# Nanobody variants against arsenate reductase from Gammaproteobacteria

Target, arsenate reductase: MMSIIKIYGIRNCDTVKKALKYLINKNIPHQYIDLRTDSISENEFKTMLDVIGLEILINKRSTTFRSLTEYEKKNINYELVLKFPTLIKRPVLVQDKRIMVGFNEKEYANFLVN

Starting nanobody, numbered sequentially along the chain: QVQLVESGGGLVQAGGSLRLSCAASRYTSSMYQVAWFRRAPGKEREFVAAILWLTGTTYYADSVKGRFTISRDHAKNTVSLQMNSLRPEDTAVYYCAITAIFSLIFRPGDYSYWGQGTRVTVSA

A model of the two together, with the target as the first chain:
């Protein structure tokens, strides 16, 4: 029994659109979670941290990250991510404890093969 | 496209040691996980060890914990597997593989790029 594939993103992001189109074209059942409007749950955030860690998950090149105080940069937590969803790289593709960040057709194909 | 080349295999007596190396044309992203798999004659590929390229976090199959150590060298673009206290059941072709998928299950099908393999034979 396999869990539903979840994809986290922001609606207007081109890479997220490409990833969603790929999943639809391949008839892959999935749940889209909008980081701004649906909000990531604390459990989902903890799972991402356990598997990939903050260094991989956080978009340190974003304007949002660069505008953080030094304390905030060193103490990124769930509350901060809720306040600033653009801190999270996107899309994030998740099935159970399998996580992929970004979109690449070859890697998505590998992810979707059970 | 990443190309992977393994080296360091050979014939060794039980109890001995070998060090395998996996050289890549590039290890360019914190999103890569590098793993060693092995295939014994007549068996499927099985997970041996993995390392996250950026963080250095390591994972081991239970059968090799305490005997094998995986490490990476950013300057040389290599991942190494130090194999100590080798046993005849460690005899296999060892493969280096890389993926952008982060998982604690370590399925061979999740790995996008594979080396050609290096043979390790452990005699009794």
């Amino acid at each position: 029994m396999m869990s539903i594939i979840k994809i986290y993103g922001i609606r207007n992001c081109d890479t997220v659109k490409k990833a969603l189109k790929y999943l639809i074209n391949k008839n892959i059942p999935h749940q889209y979670i909008d980081l701004r409007t649906d909000s990531i749950s604390e459990n989902e955030f903890k799972t991402m941290l356990d598997v990939i860690g903050l260094e991989i998950l956080i978009n340190k090149r974003s304007t949002t990250f660069r505008s953080l105080t030094e304390y905030e940069k060193k103490n990124i937590n769930y509350e901060l991510v809720l306040k600033f969803p653009t801190l999270i790289k996107r899309p994030v593709l998740v099935q159970d404890k399998r996580i992929m960040v970004g979109f690449n057709e070859k890697e998505y194909a590998n992810f979707l093969v059970n | 496209q990443v190309q992977l080349v393994e080296s360091g295999g050979g014939l060794v007596q039980a109890g001995g040691s070998l060090r395998l190396s996996c050289a890549a044309s590039r290890y360019t992203s914190s999103m890569y996980q590098v793993a060693w798999f092995r295939r014994a004659p007549g068996k499927e590929r099985e997970f041996v060890a993995a390392i996250l390229w950026l963080t250095g976090t390591t994972y081991y199959a239970d059968s090799v914990k305490g005997r094998f150590t995986i490490s990476r060298d950013h300057a040389k673009n290599t991942v190494s597997l130090q194999m100590n206290s080798l046993r005849p059941e460690d005899t296999a072709v060892y493969y280096c593989a890389i993926t952008a998928i982060f998982s604690l299950i370590f399925r061979p099908g999740d790995y996008s790029y594979w080396g050609q393999g290096t043979r390790v034979t452990v005699s009794a």

All structures and binding outcomes were computed, and none was measured.

## Round 1: I101→V and Y113→F

I101→V with Y113→F was expected to weaken binding greatly. In the starting binder's CDR3, I101 lay against target M100, N110 and F111, and Y113 against target K106. The variant could not be placed reliably. Valine may have underfilled a largely hydrophobic patch, but neither edit was tested alone.

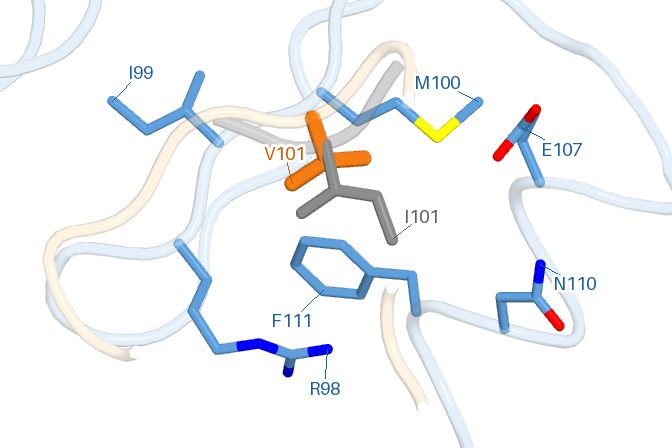
I101→V laid onto the earlier pose near target M100, N110 and F111, with the old side chain gray, the new one orange and target residues blue. In every panel, a dashed line is a polar contact in that particular model; only those that persist from model to model count as bonds in the text.

## Round 2: D110→Y and S112→T

The D110→Y, S112→T variant lost predicted affinity. In CDR3, D110 had formed a salt bridge with target R98, and S112 had hydrogen-bonded to target E107 and N110. No dependable binding mode emerged, perhaps because tyrosine removed the charge or threonine's methyl group disturbed those bonds.

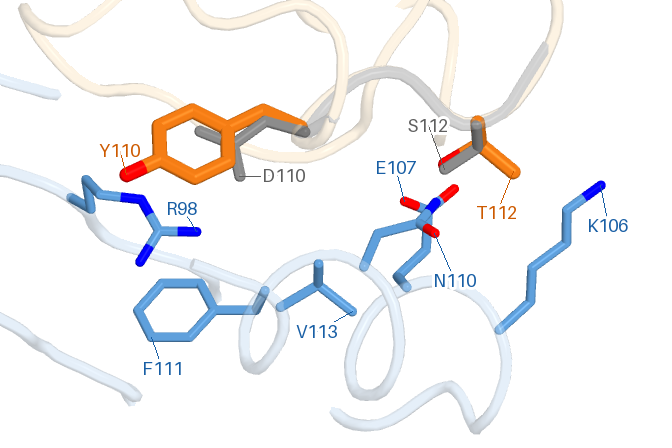
D110→Y and S112→T laid onto the earlier pose near target R98, E107 and N110.

## Round 3: S30→V and T55→Y

S30→V with T55→Y likely made a much looser binder than the starting design. S30 in CDR1 had no consistent target contact, and T55 in CDR2 only grazed target E55. The variant's placement was uncertain, and these sparse contacts did not explain the loss.

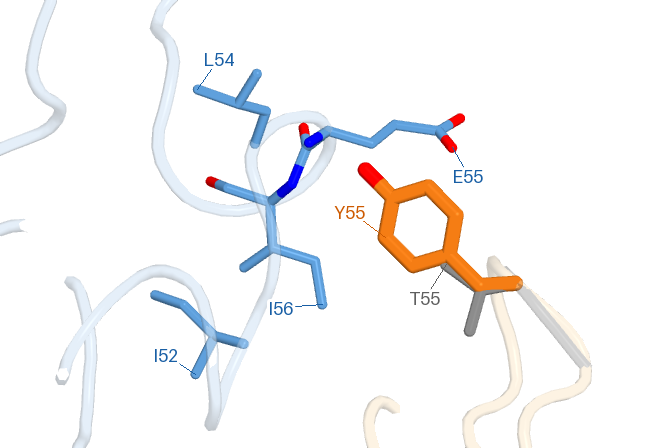
T55→Y laid onto the earlier pose near target E55 and I56.

## Round 4: D110→L

The D110→L variant's computed affinity decreased sharply. Leucine could not keep this CDR3 position's salt bridge with target R98, and no reliable complex was obtained. As the only edit, it suggested that the charge pair helped anchor the loop.

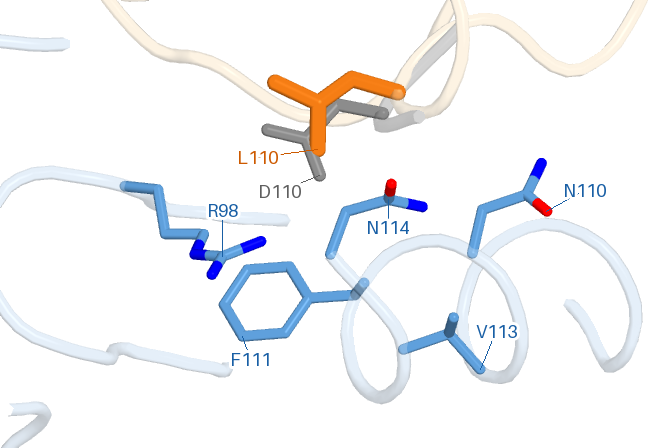
D110→L with target R98, N110 and N114.

## Round 5: R107→P

R107→P was predicted to improve binding and was carried forward. R107 in CDR3 had rested against target R98, bringing two positive charges together, whereas proline made no lasting contact. Relief of that repulsion may have outweighed the lost packing.

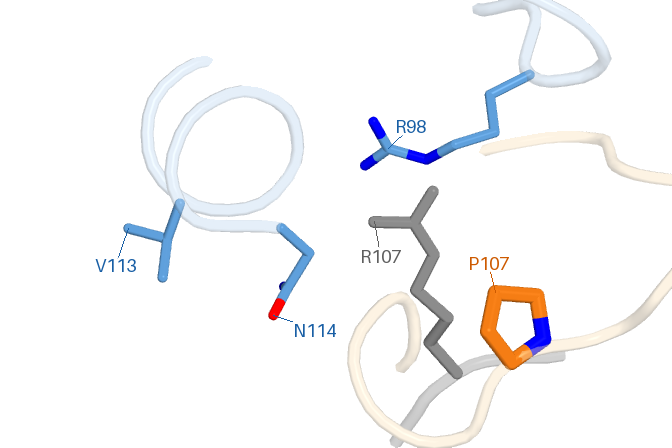
R107→P with target R98, V113 and N114.

## Round 6: T55→V and F102→Y

The T55→V, F102→Y variant lost modelled affinity against the best design so far. Binder T55 had contacted target E55, while F102 in CDR3 lay on target I52 and I56 and shared a backbone hydrogen bond with target I99. The variant docked differently, with V55 on target K21 and I24, and Y102 on target N27, I28 and H30. This relocation obscured each edit's local effect.

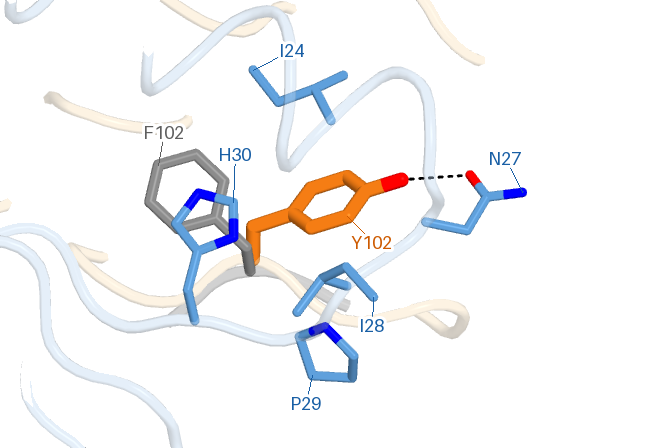
F102→Y near target N27, I28 and H30, with the old binder laid onto the new pose.

## Round 7: Y32→L and Y111→I

Y32→L with Y111→I was predicted to make a far looser binder. Before and after, position 32 in CDR1 only brushed target E107, as position 111 in CDR3 did target N110. Binder F102 even gained packing against target I99, so the contacts left the loss unexplained.

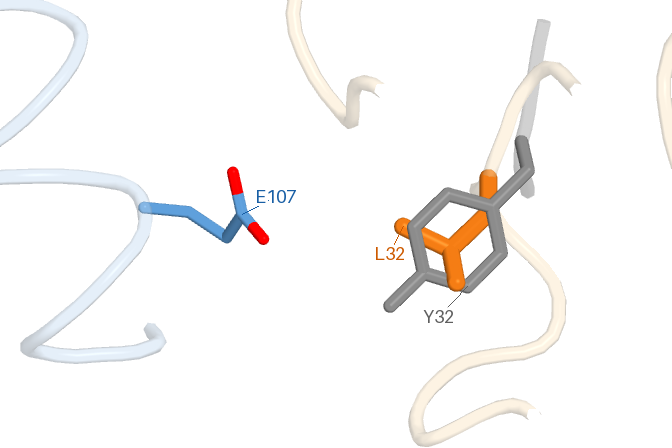
Y32→L with target E107.

## Round 8: Y113→D

The Y113→D variant's predicted affinity fell steeply. Binder Y113 had leaned on target K106, and although aspartate offered a complementary charge, the variant found no convincing position on the target. Its short side chain may have suited this end of CDR3 poorly.

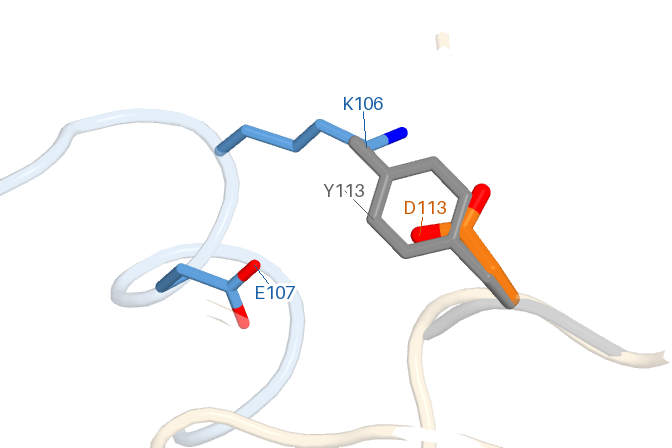
Y113→D laid onto the earlier pose near target K106 and E107.

## Round 9: I101→W and D110→Q

I101→W with D110→Q was expected to weaken binding. Binder I101 had sat against target N110 and F111, and binder D110 had paired with target R98. In the variant's different pose, W101 met target I4 and Q31, and Q110 had no stable partner. Tryptophan's bulk, the lost charge or both may have disfavored the original site.

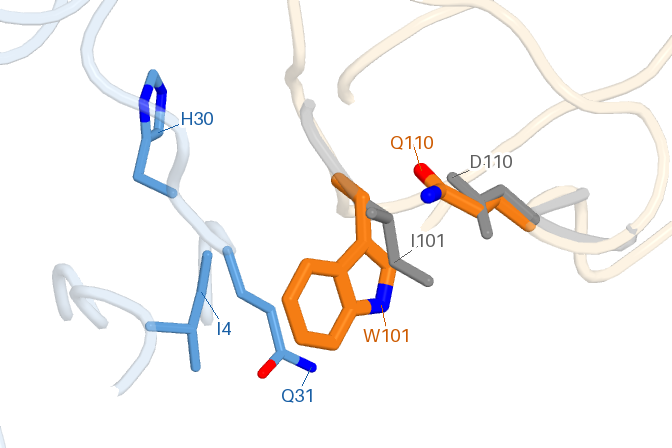
I101→W and D110→Q with target I4, H30 and Q31, the old binder laid onto the new pose.

## Round 10: L104→V and D110→T

The L104→V, D110→T variant suffered a large loss of predicted affinity. The binder shifted, moving CDR3 position 104 from target V51 to N27, and T110 did not replace the salt bridge to target R98. Binder A100, G109 and Y113 also lost contacts. The result again fitted a need for D110, although the smaller valine could have contributed.

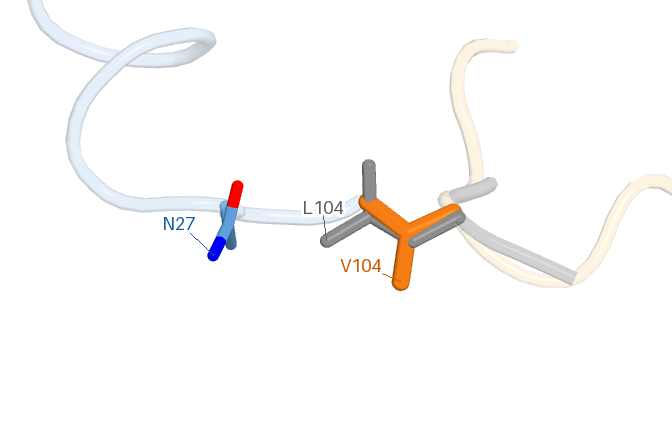
L104→V near target N27, with the old binder laid onto the new pose.

## Round 11: Y32→K and P107→R

Y32→K with P107→R was predicted to make a much tighter binder than the best design so far, and both edits were kept. Binder K32 gave up tyrosine's marginal contact with target E107, R107 again approached the like-charged target R98, and F102 gained packing against target I99.

Because P107→R undid round 5, this design differed from the start only by Y32→K, which therefore accounted for its advantage over the start. Longer-range attraction to target E107 was a possible cause, although lysine made no steady contact.

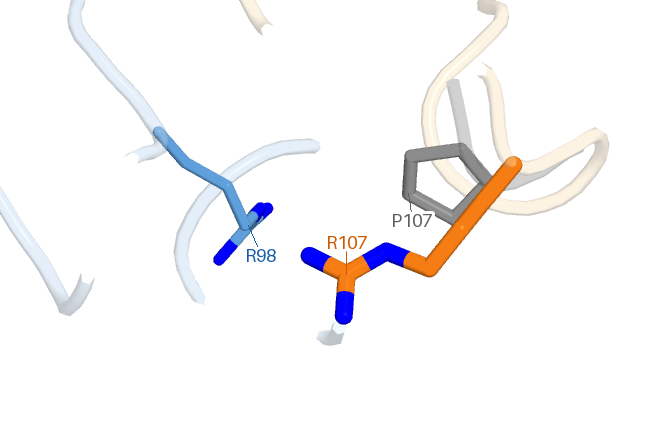
P107→R with target R98.

## Round 12: F102→Y and Y113→E

F102→Y with Y113→E was expected to improve binding, and both were carried forward. Binder Y102 preserved the ring packing against target I52, I56 and I99 and the backbone bond to I99, while E113 lost a faint contact with target K106. Elsewhere, binder K32 gained a salt bridge with target E107, and S112 lost its hydrogen bond to target N110. The new charge pair may have helped, but neither edit could be credited alone.

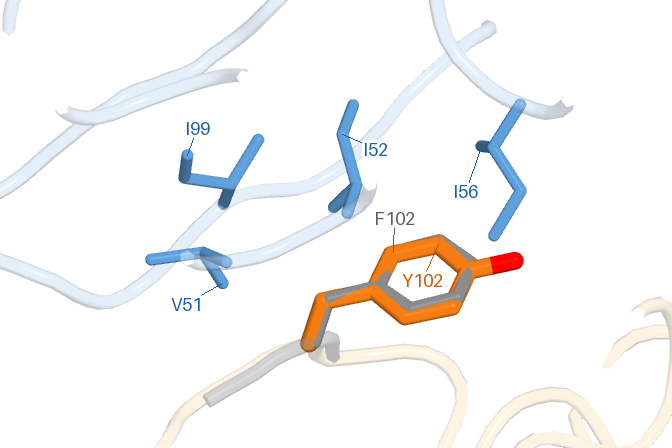
F102→Y with target I52, I56 and I99.

## Round 13: T55→V and Y111→F

The T55→V, Y111→F variant roughly kept its predicted affinity and was not adopted. Binder V55, similar in shape to threonine, maintained the packing against target E55 and I56, and binder position 111 remained without a steady contact. Both hydroxyl groups appeared dispensable here.

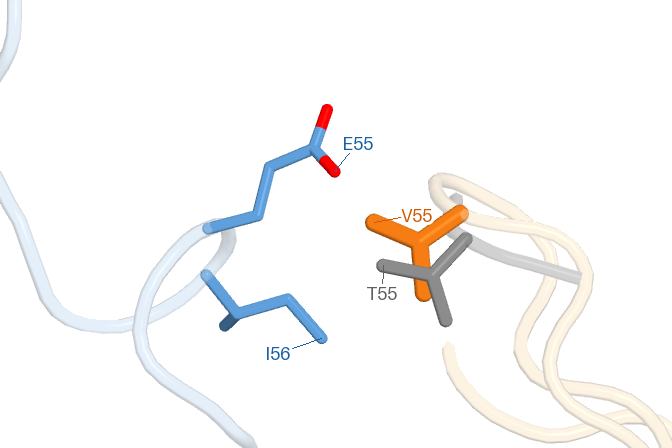
T55→V with target E55 and I56.

## Round 14: S29→T and L104→Y

S29→T with L104→Y likely made the binder far looser than the best design so far. Position 29 in CDR1 retained its hydrogen bond to target E107. Where binder L104 had touched only target V51, tyrosine also reached D50 and K97, and binder S103 and I105 gained contacts with target K97. The broader contact did not explain the decline.

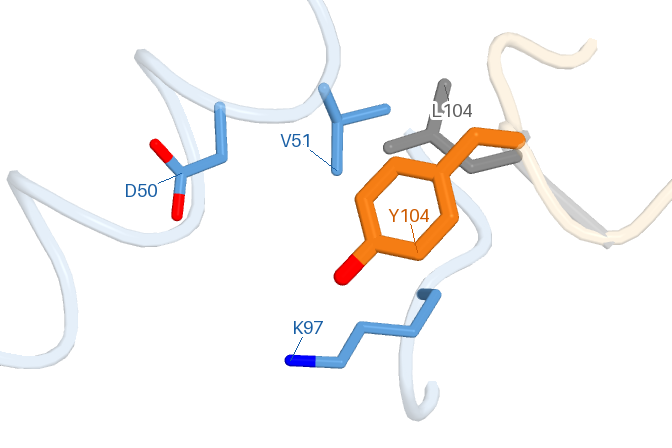
L104→Y with target D50, V51 and K97.

## Round 15: S29→T and L104→D

The S29→T, L104→D variant's computed affinity decreased greatly. Binder T29 again bonded to target E107, while D104 traded packing against target V51 for a salt bridge with target K97. Replacing a hydrophobic contact with a charge may have been costly. However, this round and the previous one shared S29→T, which could also have caused both losses.

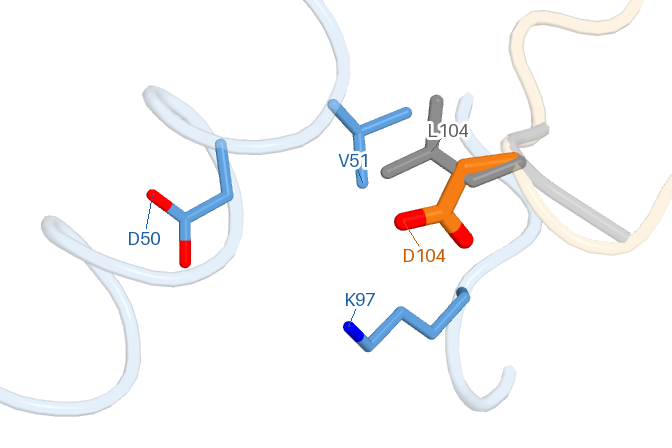
L104→D with target D50, V51 and K97.

## Round 16: D110→L

D110→L, now made on the round 12 design, was predicted to weaken binding. Leucine still lay against target R98 but lost the salt bridge and the hydrogen bonds to target N110 and N114. Binder S103 also left target R98, while K32 gained a bond to the backbone of target V101. Nonpolar packing apparently could not replace aspartate's polar network.

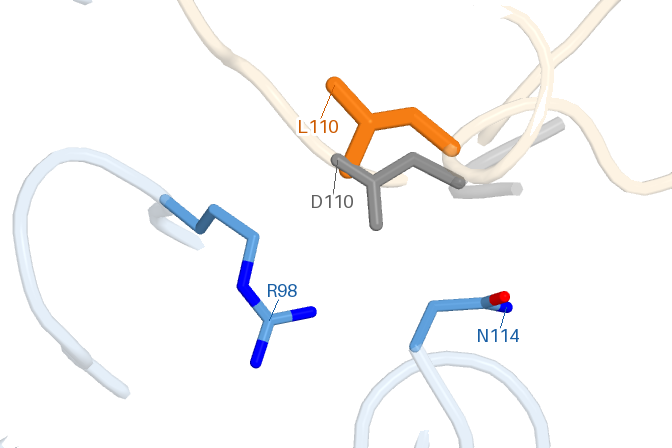
D110→L with target R98 and N114.

## Round 17: A100→G

The A100→G variant lost substantial predicted affinity. A100 in CDR3 had packed against target E107, whereas glycine only skimmed target M100. Removing the methyl group probably cost that packing and may have made the loop too flexible.

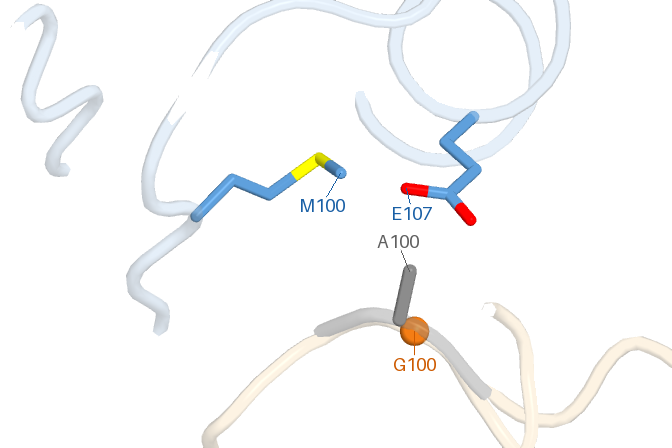
A100→G with target M100 and E107.

## Final design

The round 12 design was the best overall. It differed from the start by Y32→K, F102→Y and Y113→E, and was predicted to bind far better, with a confidently modelled interface.

Final sequence: QVQLVESGGGLVQAGGSLRLSCAASRYTSSMKQVAWFRRAPGKEREFVAAILWLTGTTYYADSVKGRFTISRDHAKNTVSLQMNSLRPEDTAVYYCAITAIYSLIFRPGDYSEWGQGTRVTVSA

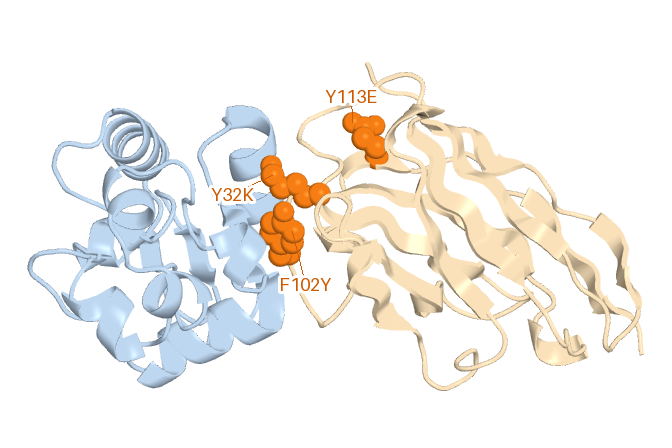
The final complex, with the target pale blue, the binder pale orange and side chains that differ from the start as orange spheres.

## What the predictions favored

CDR3 carried most of the interface. The clearest preferences, each isolated by a single edit, were aspartate at binder position 110, paired with target R98, and alanine over glycine at 100. Less directly, the predictions favored hydrophobic packing by binder I101 against target M100 and F111, an aromatic ring at 102 against target I52, I56 and I99, and L104 against target V51.

In CDR1, they favored lysine at 32, which joined S29 in engaging target E107 in the final complex. In CDR2, a small branched side chain at 55 suited target E55 and I56.

The predictions argued against removing the charge at binder position 110, and against aspartate at 113, although glutamate was accepted there alongside F102→Y. Resizing binder residues 55, 101 or 104 also fared poorly, but only paired edits tested this. Added contacts alone were no sign of better predicted binding.